A glutamate stood out among the largely nonpolar side chains at the centre of the binding site on an SCP2 domain-containing protein from Kitasatospora. It lay on a helix beside a strand, and a series of nanobody (VHH) designs was compared against this surface. Every structure and every change in binding described here was computed, and none was checked by experiment.

Target sequence: MNYTLLAEASAKLIHNPGIQARAVLNAVYVDVDPEDDRTVKISFGPGQRPGETGVDFTLLDARKAPLDTLAGNVRNGDGITGYAKKALFEVIDVWYKPVA

Starting nanobody: EVQLVESGGGVVQPGGSLRLSCAASGFYFSRFTYYWYRQAAGIERELIAAIYTDGGTDYVDSVKGRFTISRDNSENTMYLQMNSLRAEDTGLYYCARELKLVGSGFLGPVGSSSWGQGTLVTVSS

Backbone model:
């Protein structure tokens, strides 16, 4: 599995005018909200079983220190980059809770 | 800050009851599955109860019928009601959380932020 290419493809799929995403090695760094200095790091690696990919989400503070980690796992045949994007929005919902 | 904080542990006689609480902060409580684990001295931590986002529950056989896990999404709190306590229930009780992301299987709690510090339950005469 080429995790660098997965990170590059995922960053391209995620990036848009409202969400800045960039790939570095086997990870994607996502700035979810320009008014928030926290960053979401998406890391790709071996999954729980052969034929699966681990997709971890780490919330980083302004100094890039980890605040929280949430884990994902996907079957390779189910589309890894699409999974990363869908799972990212689930993670955003729990970390970047809307103001009521 | 992301936190899970257990409370309600203490010393109780056999046959007694305790209610443990797990207060959560720093994340959207309702989206997570919650677990209770316990750890007796010299033994690895064991899963004893789970409560899912839809309110469904599961228990290991040794606590079934005696322990009840529950959640109150409005209070950001999960509970374990423990009845008919036995000496073998003595141990350190941890709450834990898991976000089941779309398409993922059971991974268990990940990272130190997904665990509380533990609350001690001692069942003795």
């Amino acid at each position: 599995m080429n995790y660098t290419l997965l990170a590059e493809a995922s960053a391209k799929l995620i990036h848009n005018p409202g969400i800045q995403a960039r790939a570095v090695l086997n990870a994607v760094y996502v700035d979810v909200d320009p008014e928030d200095d926290r960053t979401v790091k998406i890391s790709f690696g071996p999954g729980q079983r052969p034929g699966e990919t681990g997709v971890d989400f780490t919330l980083l503070d302004a100094r890039k220190a980890p605040l929280d980690t949430l884990a994902g796992n996907v079957r390779n045949g189910d589309g890894i980059t699409g999974y990363a994007k869908k799972a990212l929005f689930e993670v955003i919902d729990v970390w970047y809770k809307p103001v009521a | 800050e992301v936190q899970l904080v257990e409370s309600g542990g203490g010393v109780v006689q056999p046959g007694g009851s305790l209610r443990l609480s797990c207060a959560a902060s720093g994340f959207y409580f309702s989206r997570f599955t919650y677990y209770w684990y316990r750890q007796a001295a010299g033994i690895e931590r064991e899963l004893i109860a789970a409560i899912y986002t839809d309110g469904g529950t599961d228990y290991v056989d040794s606590v079934k019928g005696r322990f009840t896990i529950s959640r109150d999404n409005s209070e950001n709190t999960m509970y374990l009601q423990m009845n008919s306590l036995r000496a073998e229930d003595t141990g350190l009780y941890y709450c834990a959380r898991e976000l089941k992301l779309v398409g993922s299987g059971f991974l268990g709690p990940v990272g130190s932020s997904s665990w509380g510090q533990g609350t001690l339950v001692t069942v003795s005469s």

Residues were numbered sequentially along each chain, without an antibody scheme. In the starting model, the glutamate, target E90, met binder R31 of CDR1 and L101 and V102 of CDR3. CDR1 also covered target V94, while CDR3 reached across the target strand from L67 to G72. Each design was made from, and compared with, the best so far, termed the incumbent.

## Design 1: S113T

The CDR3 substitution S113T reduced predicted binding. The serine had hydrogen-bonded to the backbone of target L67 and rested against D68. Threonine retained the hydroxyl, so its extra methyl may have crowded the strand, although the variant could not be placed reliably.

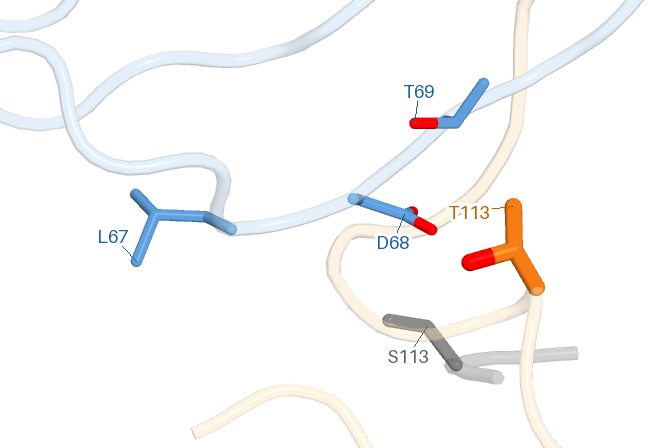
S113T overlaid on the earlier pose beside target L67, D68 and T69, with the old side chain gray, the new one orange and target residues blue. The close-ups each come from a single predicted structure, whose polar contacts are dashed; the discussion ignores those that don't recur across predictions.

## Design 2: R31K and L107I

Combining R31K in CDR1 with L107I in CDR3 gave a lower-ranked design. R31 had formed a salt bridge with target E90 and touched V94, while L107 lay against target Q48 and A71 to N73. Charge and hydrophobicity were conserved, suggesting that reach or shape mattered, but the new pose was uncertain and neither substitution was isolated.

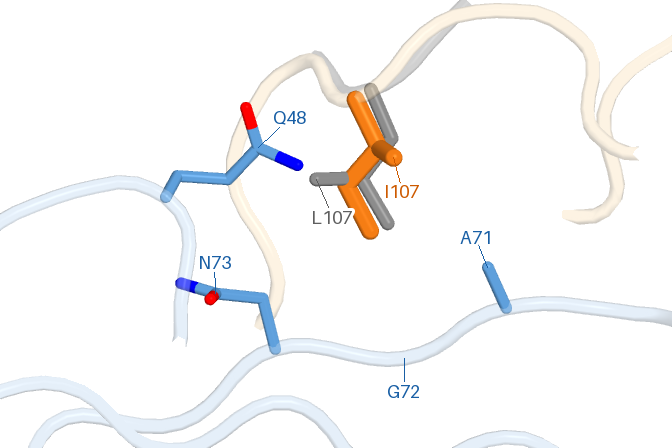
L107I with target Q48, A71, G72 and N73.

## Design 3: F106H and S113I

With F106H and S113I in CDR3, predicted binding was greatly reduced, and no dependable complex emerged. F106 had bonded to target Q48 through its backbone, which histidine could also do in principle. Isoleucine could not replace the serine's bond to target L67 and, like threonine, was β-branched. Either substitution may have been responsible.

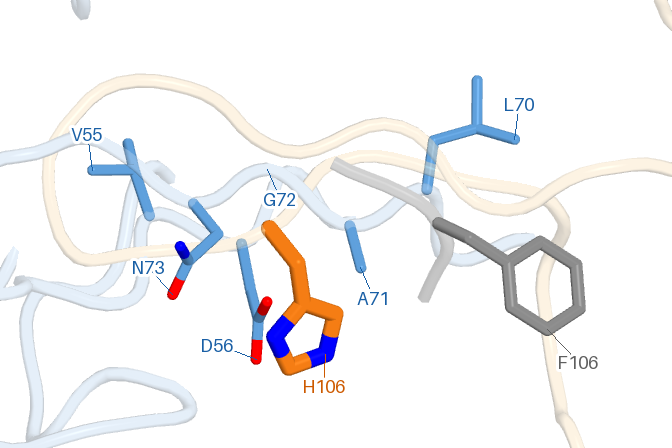
F106H overlaid on the earlier pose near target V55, D56 and L70 to N73.

## Design 4: Y28L and V110S

Y28L in CDR1 and V110S in CDR3 together improved predicted binding, and both were carried forward. L28 preserved the backbone hydrogen bond and packing with target V94, and exchanged contact with K97 for P98 and V99, plausible nonpolar partners for leucine. V110 had rested on target A71, whereas S110 only grazed T69 and A71. The gain could not be assigned to either alone.

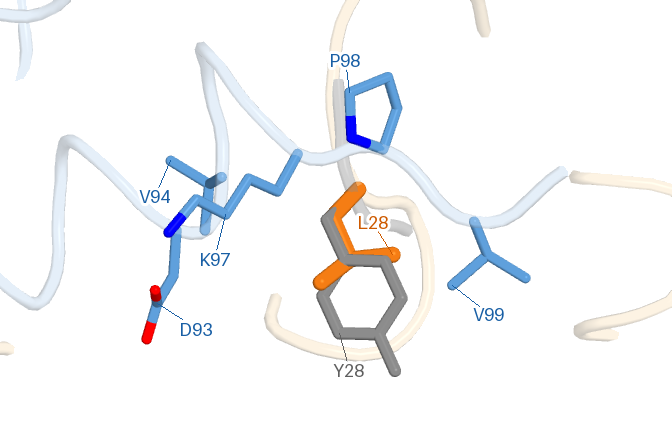
Y28L among target D93, V94, K97, P98 and V99.

## Design 5: K100S and S104N

The CDR3 pair K100S and S104N ranked below the new incumbent. Position 100 stayed at the fringe of target E90 but lost a positive charge that may have complemented it. N104 kept the serine's bond to the backbone of target N73 and settled against G72 and N73, while giving up the hydrogen bond to Y83. Which change was costly remained unresolved.

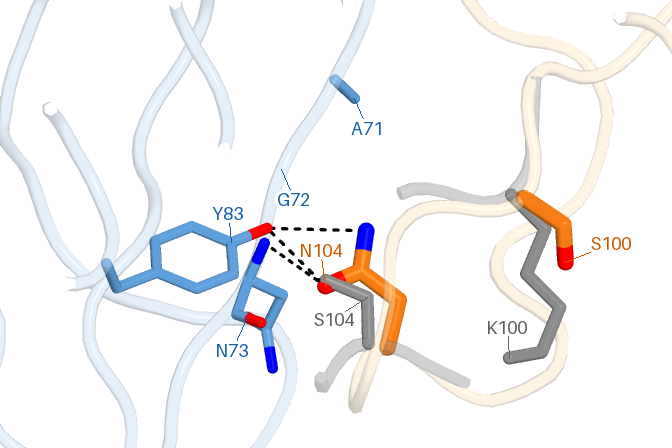
S104N and K100S, shown with target A71, G72, N73 and Y83.

## Design 6: L99Y and L101V

Introducing L99Y and L101V into CDR3 sharply reduced predicted binding. L99 had contacted target L70 and V94, and L101 had reached target F57, A87 and E90. The variant's position was not established, but a bulkier ring at one site and a shorter chain at the other could each have disturbed this largely hydrophobic fit.

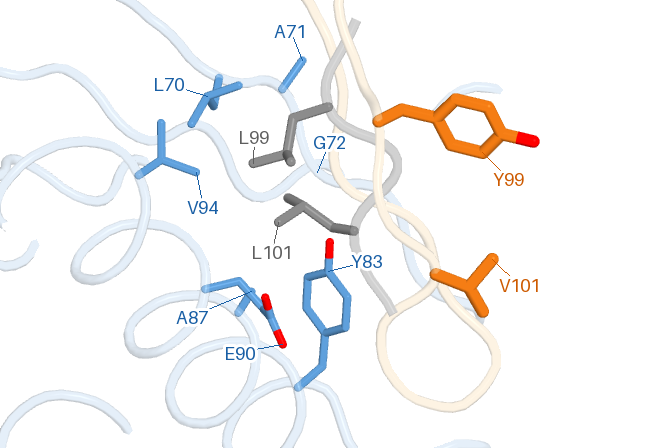
L101V and L99Y with target residues including L70, Y83, A87, E90 and V94.

## Design 7: S104D

S104D alone ranked higher and entered the incumbent. This CDR3 serine had hydrogen-bonded to target Y83 and the N73 backbone, yet the aspartate merely brushed Y83. The contacts did not explain the improvement, though they suggested that those bonds were dispensable.

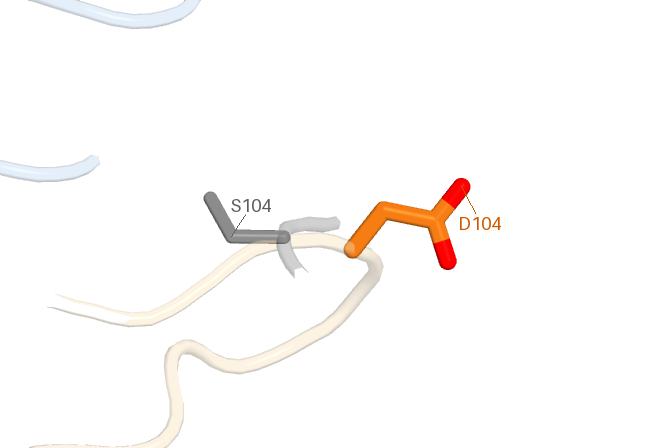
S104D, with the previous binder superimposed on the new pose.

## Design 8: G108P

Predicted binding was much reduced by G108P in CDR3. The glycine had shared a backbone hydrogen bond with target A71, whereas proline only skimmed Q48. The pose shifted, and binder L107 lost the packing it had by then made with target F57, L70 and A71. Proline's rigid ring and missing amide hydrogen probably prevented pairing with the strand.

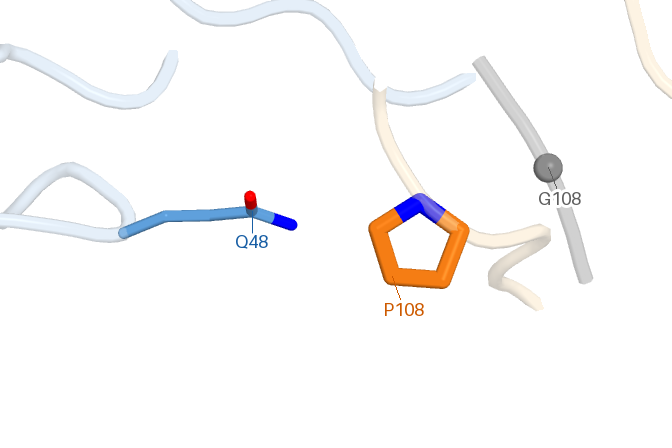
G108P near target Q48, with the previous binder superimposed on the new pose.

## Design 9: F27Y

The CDR1 substitution F27Y ranked far lower. The phenylalanine had made only marginal contact with target V94 and W95, and the tyrosine variant had no trustworthy pose. So little contact did not account for so large a cost from an added hydroxyl.

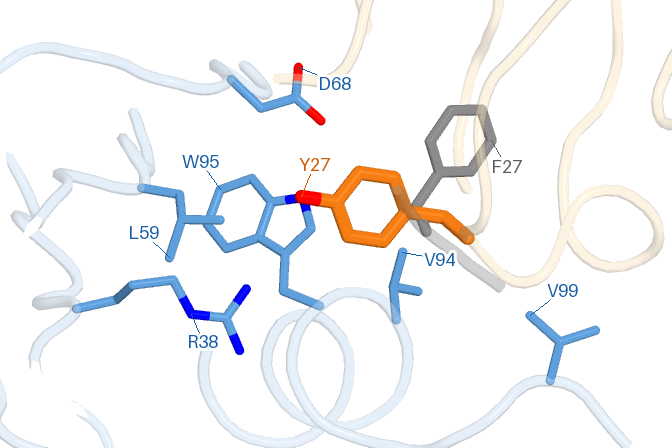
F27Y with target R38, L59, D68, V94, W95 and V99.

## Design 10: F32P

F32P, also in CDR1, strongly reduced predicted binding. The aromatic ring had bridged target L70 on the strand and V94 on the helix. Proline probably removed that bridge and may have distorted the loop, but the resulting geometry was uncertain.

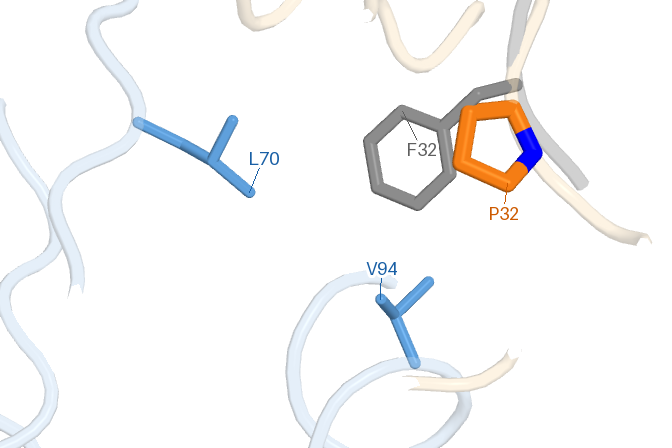
F32P beside target L70 and V94.

## Design 11: L107S and S110A

A design carrying L107S and S110A in CDR3 ranked far below the incumbent. L107 had covered target F57, L70 and A71, whereas serine only glanced against R49. Position 110 remained peripheral, and binder V102 lost its backbone bond to target E90. Lost hydrophobic packing was a plausible cause, although the substitutions were not separated.

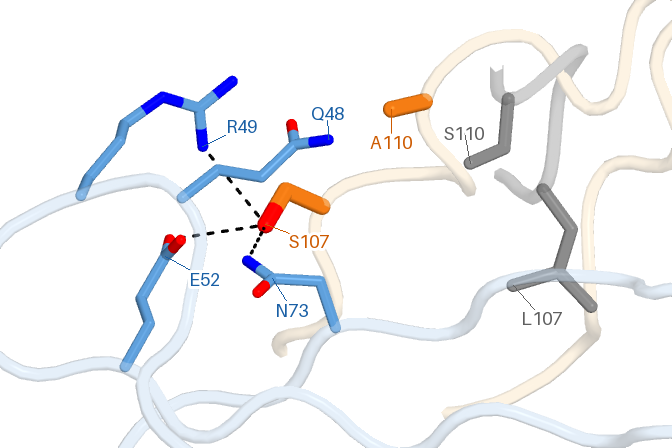
L107S and S110A near target Q48, R49, E52 and N73, with the previous binder overlaid on the new pose.

## Design 12: E98V

Predicted binding was essentially unchanged by E98V in CDR3, and the incumbent was retained. Neither side chain engaged the target consistently. Elsewhere, binder R31 traded its salt bridge with target E90 for one with D93 and bonded to the backbones of D93 and P98, while binder L28 lost its backbone bond to target V94. These changes may have offset one another.

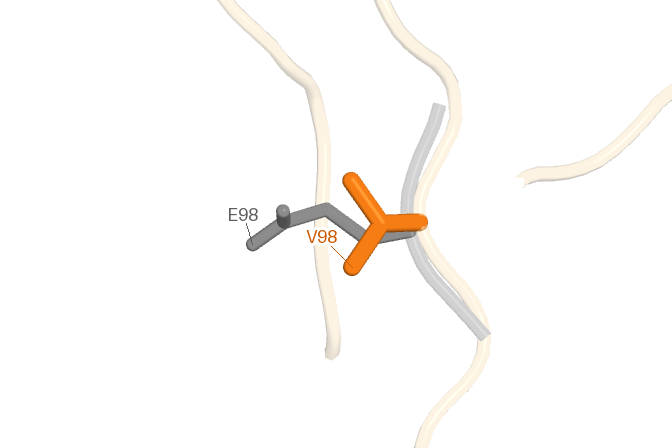
The E98V substitution in the binder.

## Design 13: F32L

F32L in CDR1 ranked much lower, and its complex could not be modelled with confidence. Leucine was still hydrophobic, yet apparently could not stand in for the ring against target L70 and V94. Together with F32P, this implied a need for phenylalanine's size or flat shape.

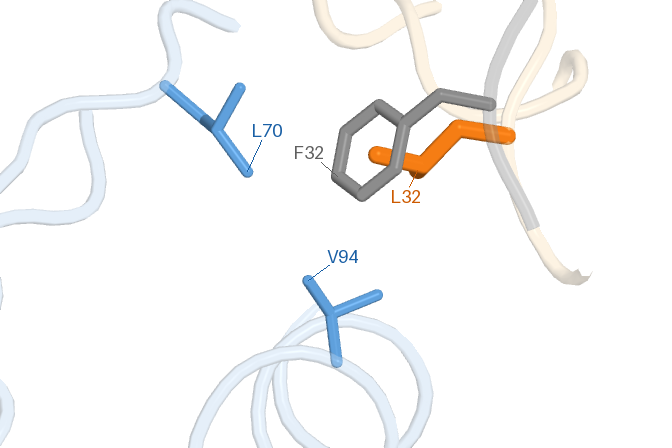
F32L beside target L70 and V94.

## Design 14: G108Q

The CDR3 substitution G108Q greatly improved predicted binding and was carried forward. Glutamine kept the backbone bond to target A71 that proline had lost. Binder P109 now lay against target L70 and binder S110 gained a backbone bond with target T69, although binder L99 eased away from target V94. Being less flexible than glycine, glutamine may have favored an extended loop paired with the strand.

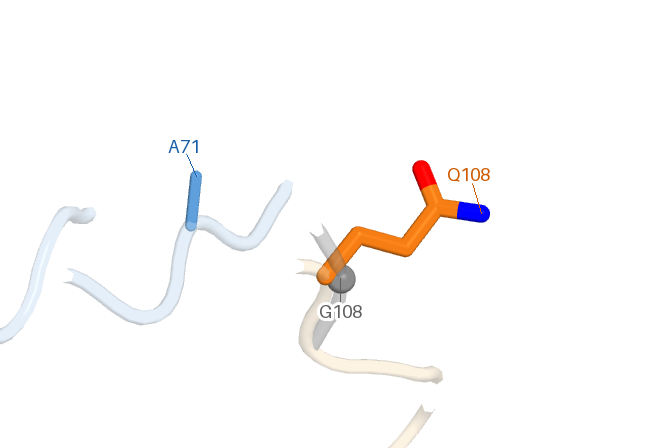
G108Q beside target A71.

## Design 15: L99W

L99W in CDR3 caused a large reduction in predicted binding. The incumbent's leucine touched target V91 and V94 only lightly, but this need not have meant there was room to spare. Tryptophan was probably too bulky, though no reliable pose was available to show it.

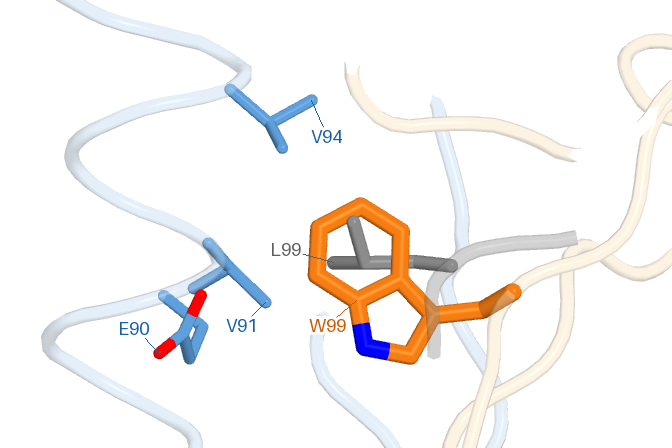
L99W with target E90, V91 and V94.

## Design 16: L99F

At the same position, L99F ranked lower than the incumbent. Phenylalanine pressed against target E90 and V94, replacing the leucine's light contact with V91 and V94. Closer contact thus brought no benefit, perhaps because the ring crowded the glutamate. This agreed with the poorer results for the larger tryptophan and, in combination, tyrosine.

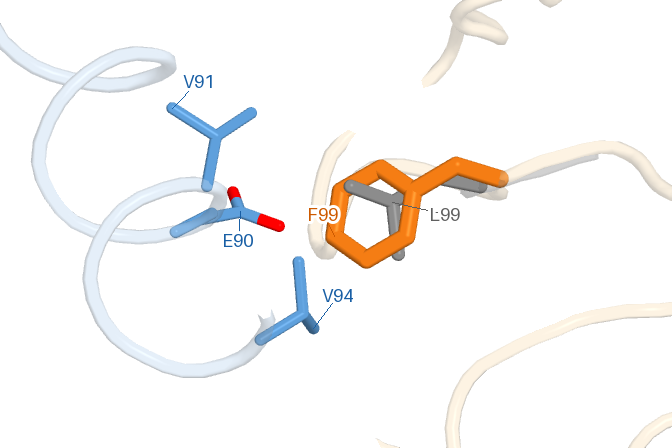
L99F with target E90, V91 and V94.

## Preferences of the site

The highest-ranked variant was design 14, which carried Y28L, S104D, G108Q and V110S. It ranked far above the start, and its interface was predicted with confidence.

Final nanobody: EVQLVESGGGVVQPGGSLRLSCAASGFLFSRFTYYWYRQAAGIERELIAAIYTDGGTDYVDSVKGRFTISRDNSENTMYLQMNSLRAEDTGLYYCARELKLVGDGFLQPSGSSSWGQGTLVTVSS

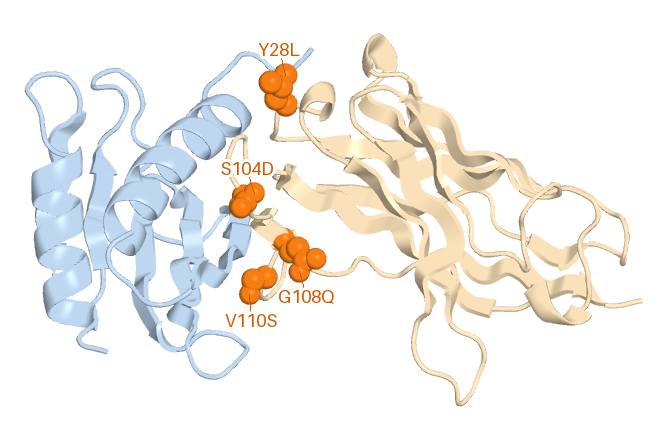
The final complex, with the target pale blue, the binder pale orange and side chains differing from the start as orange spheres.

At the target helix, the predictions favored nonpolar packing combined with polar partners for E90. Binder L28 and an aromatic F32 covered target V94, while binder L101 lay against target Y83, A87 and E90. The glutamate also received a salt bridge from binder R31 and a backbone bond from binder V102.

Along the target strand, they favored backbone pairing of binder Q108 and S110 with target A71 and T69. This was supported by hydrophobic binder L107 over target F57, L70 and A71, and by a salt bridge from binder R97 to target D68. Aspartate was preferred at binder position 104, for reasons that remained unclear.

The binder changes to avoid, on these predictions, were proline at 108, aromatic rings at 99, leucine or proline at 32, tyrosine at 27 and threonine at 113. Shortening L101 or L107 also appeared unfavorable, though that evidence came only from paired substitutions.